Target, a J domain-containing protein from Oceanospirillaceae: MDYFEVLGVEKSASQDDIKKAYRRLASKLHPDRNKSEDAVERFQKIQESYDVISDPQKRKLYIEQEYTEVMNPKSFTKSYWNRVLNT

Starting minibinder, 86 residues: MSKKEELIKLIKEFGLDEADYVKDINSFSESELDSLIFIAKFLKIDIEEDKEMIKKDLKEAIRNPKKATDEIMDKYIKKDEEEENQ

In silico complex, binder last:
């Protein structure tokens, strides 16, 4: 799941939209509100996502990296066949 | 890094003098440290735009770690909702 999907925002989202999405998710993950064992890991993931997509330079590099991985058929082919053969 | 060291680092990032809080930090339970580290990270996203407001909020959280944290988060969520409805 990419960072935009983690925060539930579109790639065109404004800085304000990204902040609001982060706050809504984070408020549900406070250790006093969420006792699930994975709450810490989930909070770390939204922090990582926010740190990247809230910064215009990091967002640009992240999008460029994702584009490069999509254009790499070796990675796709191997992952695809593993999934098909194990279903 | 210990939870106390992490909280001190965050306090410094907000521009607060950590010397004013060392006694409080040393007295906090693990649960209180977790709550304060969380709320500091929650507030930090506004550090470039609303530094004085988040400094005030962090000071209040240190004074009453369990109660103030909920009030702070709910304040920002309510403010966001009001902006969406206007």
């Amino acid at each position: 799941m990419d960072y935009f999907e983690v925060l539930g925002v579109e790639k065109s989202a404004s800085q304000d939209d990204i902040k609001k999405a982060y706050r809504r998710l984070a408020s549900k993950l406070h250790p006093d509100r969420n006792k699930s064992e994975d709450a810490v890991e989930r909070f770390q993931k939204i922090q990582e996502s926010y740190d990247v997509i809230s910064d215009p330079q990091k967002r640009k590099l992240y999008i460029e990296q994702e584009y490069t991985e999509v254009m790499n058929p070796k990675s796709f082919t191997k992952s695809y066949w593993n999934r098909v053969l194990n279903t | 890094m210990s939870k106390k060291e992490e909280l001190i680092k965050l306090i410094k990032e907000f521009g607060l003098d950590e010397a004013d809080y060392v006694k409080d930090i040393n007295s906090f339970s693990e649960s209180e440290l977790d709550s304060l580290i969380f709320i500091a990270k929650f507030l930090k996203i506004d550090i470039e735009e609303d530094k004085e407001m988040i400094k005030k909020d962090l000071k209040e959280a240190i004074r009453n770690p369990k109660k103030a944290t909920d009030e702070i988060m709910d304040k920002y969520i309510k403010k966001d909702e009001e902006e969406e409805n206007q």

The site on the target is a helical surface running from D16 to L29, the adjoining loop from H30 to R33, and the helical residues F43, Q47 and Y50. The binder covers it mainly with helices 3 and 5, placing nonpolar side chains against the surface and acidic ones near the target's K19, K20, R23 and R33. All structures and outcomes here are computed, and none has been checked by experiment. Each step mutates the binder and is compared with the parent sequence, the best design up to that point.

The first step, F42G, is predicted to be severely damaging. In helix 3, F42 lies against the target's R23 and A26, and with glycine there the complex can no longer be modelled reliably. Removing the ring probably leaves a hole in the interface, and glycine may also weaken the helix.

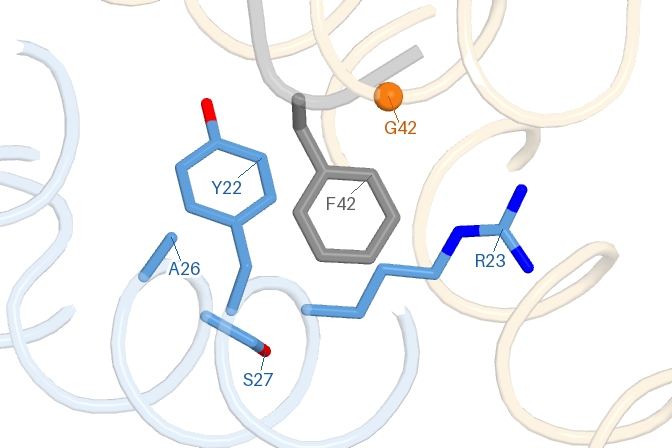
F42G beside target residues Y22, R23, A26 and S27, with the old side chain in gray, the new one in orange and the target's residues in blue. In every panel, a dashed line is a polar contact in that particular model; the text counts only contacts that most of the models share.

E81K is predicted to be neutral. Neither side chain at this helix 5 position makes a lasting contact with the target, which may be why reversing the charge matters so little. A backbone hydrogen bond appears between binder K41 and target Y22 without evident benefit, and the parent sequence stays.

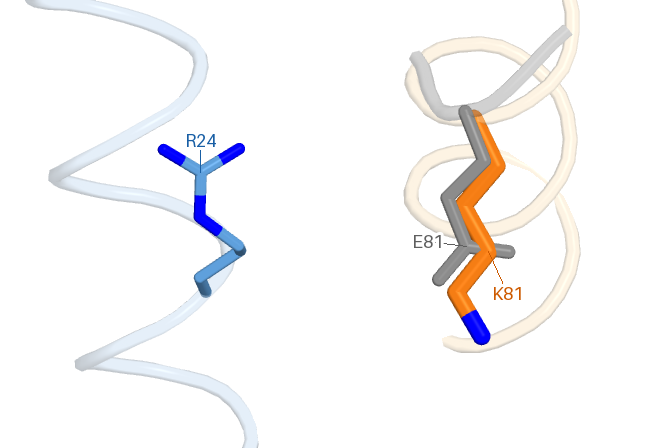
E81K, shown with the target's R24.

S35P is predicted to improve binding. The serine in helix 3 hydrogen-bonds to the target's H30, whereas proline only grazes H30 and P31. Around it, binder D34 now rests on target P31, and binder T69 trades its packing on H30 for a hydrogen bond, although binder K66 loses its salt bridge to target D32. Proline's rigidity may seat this part of the helix better against the loop. The mutation enters the parent sequence.

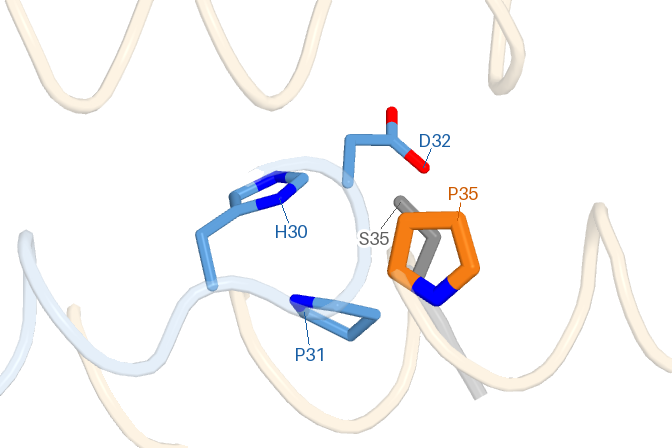
S35P next to the target's H30, P31 and D32.

M73L gives a poorer predicted binder. Leucine meets the same target residues from helix 5 as methionine does, S27, H30 and R33, but binder D34 and T69 lose their newly gained contacts with the loop. A branched side chain may fit this space less easily than a flexible, unbranched one.

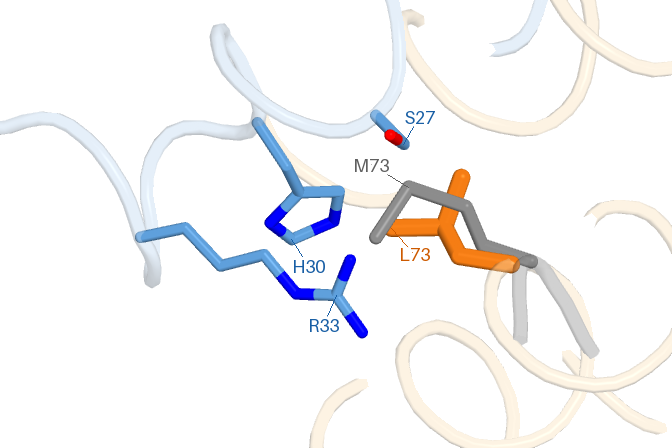
M73L among target residues S27, H30 and R33.

D34E is predicted to impair binding. The aspartate in helix 3 sits against the target's P31, which the longer glutamate scarcely reaches, and the hydrogen bond from binder T69 to target H30 disappears. Since the charge is unchanged, side-chain length is the likely cause.

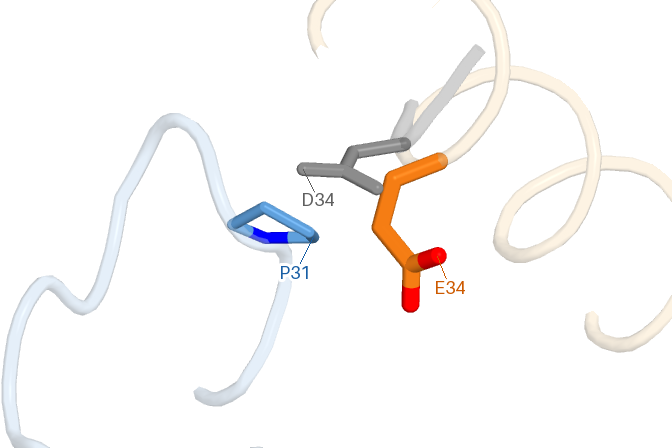
D34E alongside the target's P31.

I45M is predicted to destabilize the complex considerably. Both side chains project from helix 3 toward the target's K19, Y22, R23 and Y50, so the local contacts do not explain the result. Farther off, binder I77 picks up target R24, but binder F38 loses target L29 and P31, and binder D34 also leaves P31. Isoleucine's compact shape may set how the whole helix sits.

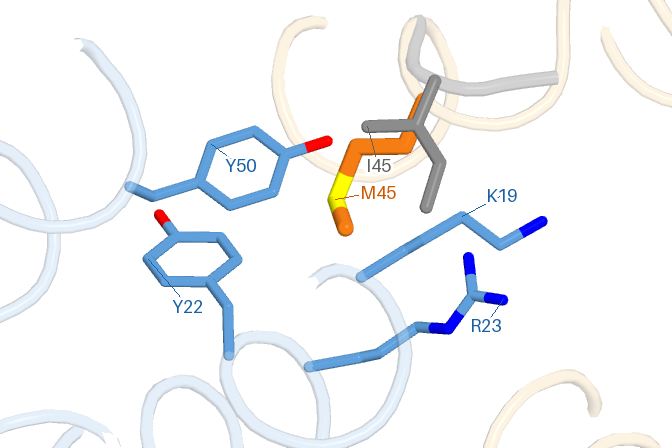
I45M with target residues K19, Y22, R23 and Y50, the old binder superposed on the new pose.

M73Y is predicted to be strongly deleterious. Tyrosine keeps methionine's partners and adds the target's A26, while binder F38 loses A26 and L29 and shifts toward target V40. Binder T69 packs against H30, and D34 comes off P31. The bulky ring seems to win its extra contact by displacing F38.

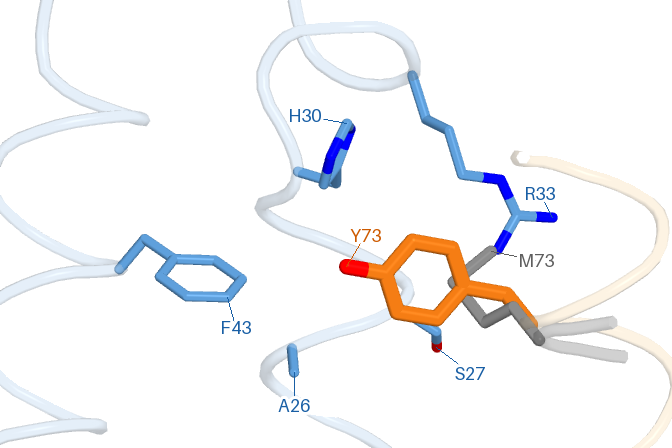
M73Y with the target's A26, S27, H30, R33 and F43.

F38I is predicted to be damaging. From helix 3, the phenylalanine spans the target's A26, L29, H30, P31 and F43, and isoleucine falls short of A26 and L29. Binder D34 loses P31, M73 loses R33, and T69 reverts from hydrogen bonding to packing on H30. A smaller hydrophobic group apparently underfills this pocket.

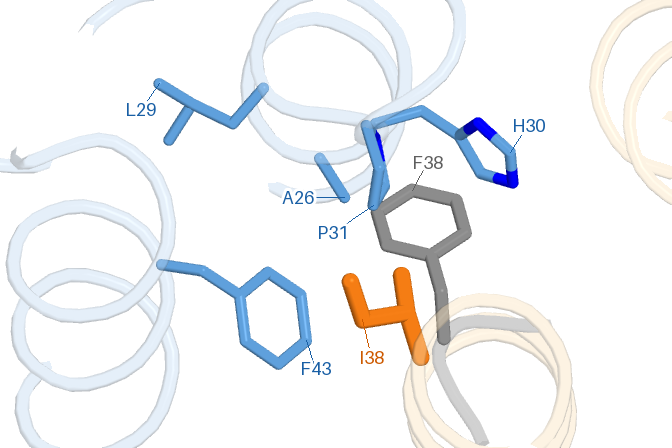
F38I in the pocket formed by target residues A26, L29, H30, P31 and F43.

I77L is predicted to be tolerated, with no real gain. Leucine lies against the target's R23 and S27 just as isoleucine does, suggesting that this helix 5 position is not particular about branching. The parent sequence keeps isoleucine.

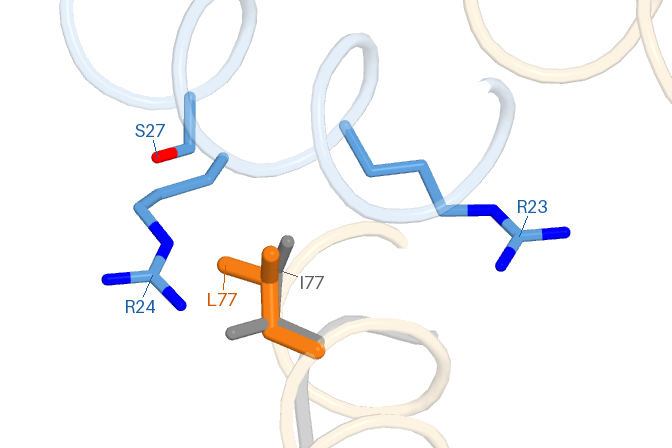
I77L near the target's R23, R24 and S27.

K78E leaves predicted binding essentially unchanged and is not carried forward. Although it also belongs to helix 5, neither lysine nor glutamate engages the target steadily, so an added acid here probably has nothing to pair with.

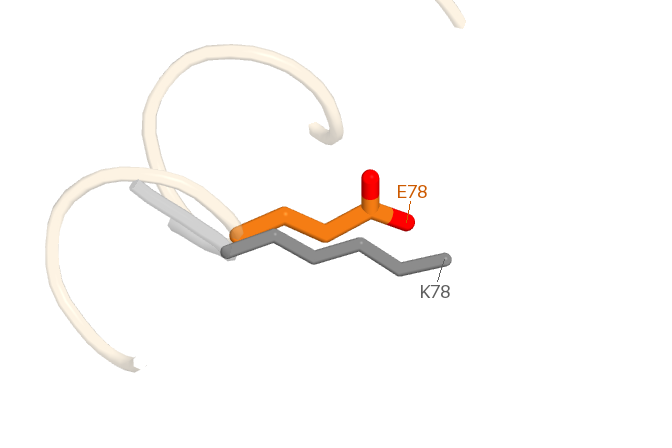
K78E, with no target residue near enough to be drawn.

With D80N, the design is a poorer predicted binder. The amide still lies along the target's K20 and R23, but the salt bridge from helix 5 to R23 becomes a neutral hydrogen bond, and binder I45 loses its contact with that arginine. As the two side chains are nearly the same size, the missing charge is the likely explanation.

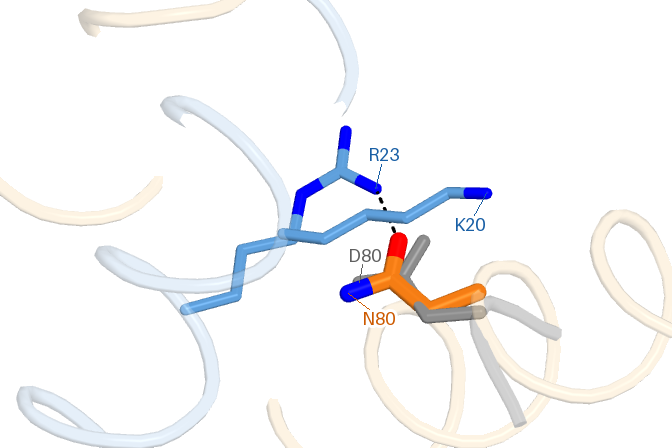
D80N facing the target's K20 and R23.

F38W is predicted to impair binding severely. Tryptophan touches all the target residues that phenylalanine does, yet binder D34 separates from target P31 and binder M73 from target R33. The larger ring may push the loop away, though these modest changes do not fully account for so large an effect.

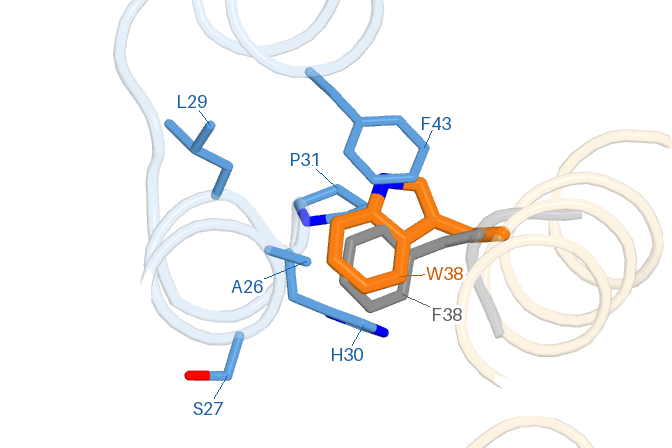
F38W surrounded by target residues A26, S27, L29, H30, P31 and F43.

D70E is predicted to be beneficial. Glutamate preserves the salt bridge from helix 5 to the target's R33, and its extra methylene lets it lie against H30 as well. It also approaches the like-charged target D32, but the added packing appears to outweigh any repulsion. The parent sequence now carries S35P/D70E.

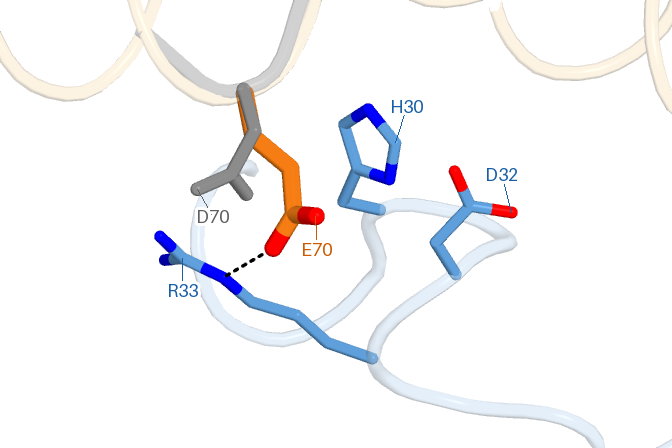
D70E beside the target's H30, D32 and R33.

I45E is predicted to be highly deleterious, and no dependable binding mode emerges. The target's K19 and R23 might look inviting to an acid, but isoleucine probably uses their aliphatic stems, together with the rings of Y22 and Y50, as a nonpolar surface. Burying a carboxylate there would be costly.

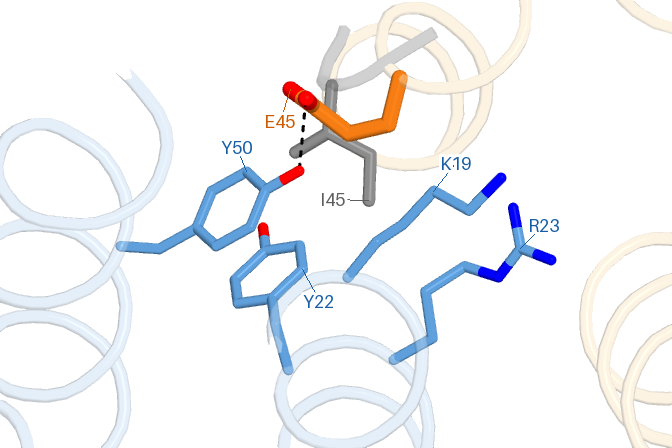
I45E with target residues K19, Y22, R23 and Y50.

F42M makes a much poorer predicted binder. Methionine holds on to the target's R23 but misses A26, and binder D80 no longer packs against R23. Taken with the glycine result, this suggests that the position needs the breadth of a ring, and that hydrophobicity alone is insufficient.

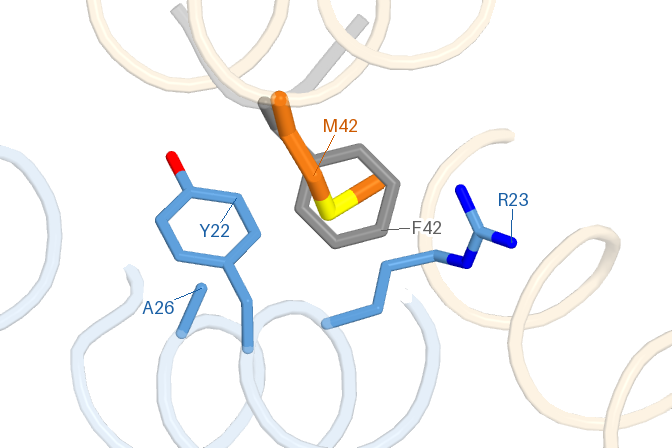
F42M near the target's Y22, R23 and A26.

I77Q is predicted to destabilize the complex greatly. Glutamine gives up the target's R23 and only brushes S27, while binder D34 and E70 lose their packing on target P31 and H30. Given that leucine is tolerated, the requirement seems to be a nonpolar side chain.

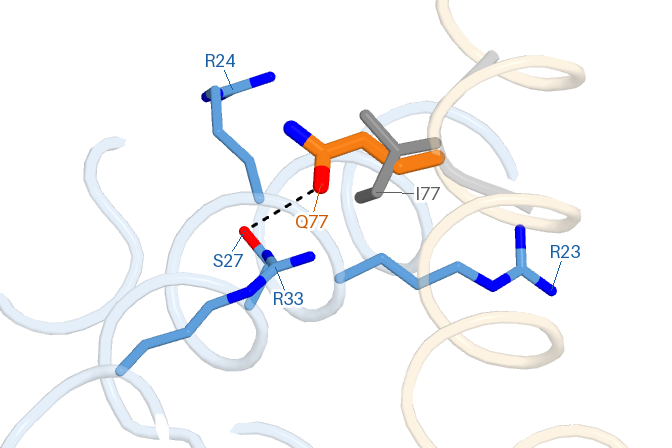
I77Q with target residues R23, R24, S27 and R33.

E49D is predicted to be neutral. The shorter acid in helix 3 still forms the salt bridge to the target's K19, presumably because the flexible lysine can accommodate either length. The parent sequence retains glutamate.

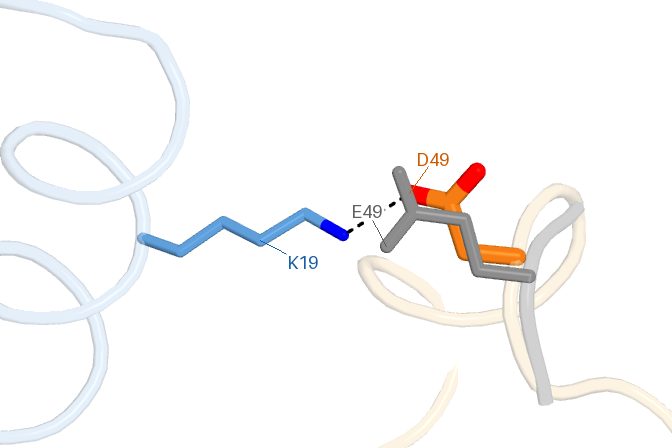
E49D opposite the target's K19.

F38Q is predicted to be very damaging. Glutamine keeps only the target's P31 and F43, losing A26, L29 and H30. Binder I77 gains target R24, but binder D34, E70 and M73 all lose packing against the loop. A slim polar side chain probably cannot supply the surface on which these neighboring contacts depend.

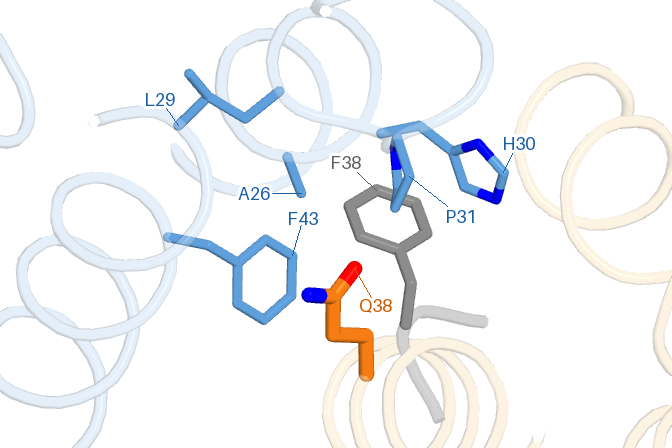
F38Q among target residues A26, L29, H30, P31 and F43.

K41L is predicted to be tolerated but brings no advantage, and is not kept. In the parent sequence, this helix 3 lysine lies against the target's F43 and Q47, while leucine touches F43 alone. Neither the positive charge nor the Q47 contact appears essential.

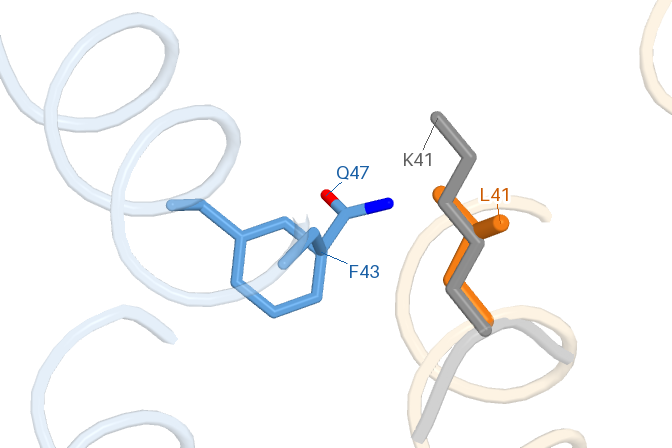
K41L next to the target's F43 and Q47.

The best design overall is S35P/D70E, a far better predicted binder than the starting sequence, with a confidently modelled interface: MSKKEELIKLIKEFGLDEADYVKDINSFSESELDPLIFIAKFLKIDIEEDKEMIKKDLKEAIRNPKKATEEIMDKYIKKDEEEENQ

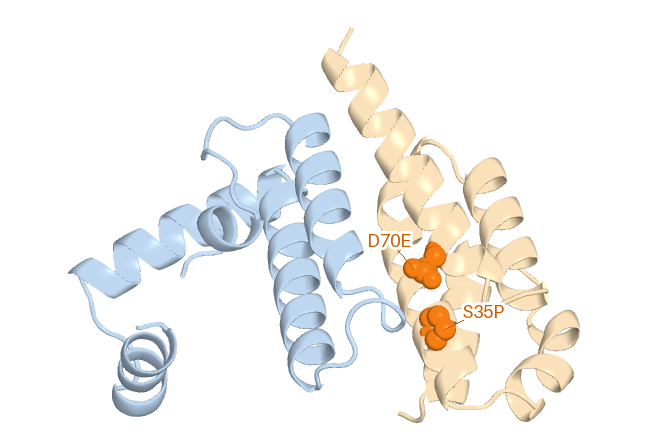
The final complex, with the target in pale blue, the binder in pale orange and the side chains that differ from the start as orange spheres.

For this target, the predictions favor a closely fitted nonpolar core. Binder position 38 prefers phenylalanine in the pocket between the target's A26, L29, H30, P31 and F43, and position 42 prefers phenylalanine over R23 and A26. Isoleucine suits position 45 against target K19, Y22, R23 and Y50, methionine suits position 73 beside S27, H30 and R33, and either isoleucine or leucine serves at 77. Polar replacements at 38, 45 and 77, larger rings at 38 and 73, and smaller side chains at 38 and 42 are best avoided, and even a hydrophobic swap that keeps the same partners can lower predicted binding.

Around that core, the predictions favor acids facing the target's basic residues: aspartate at binder position 80 for R23, either acid at 49 for K19, and glutamate at 70, where it reaches both R33 and H30. Binder D46 and D74 also form salt bridges but were not varied. Against the target's loop, proline is preferred to serine at binder position 35, and aspartate to glutamate at 34. Positions 41, 78 and 81 accept the changes tried, with no predicted gain.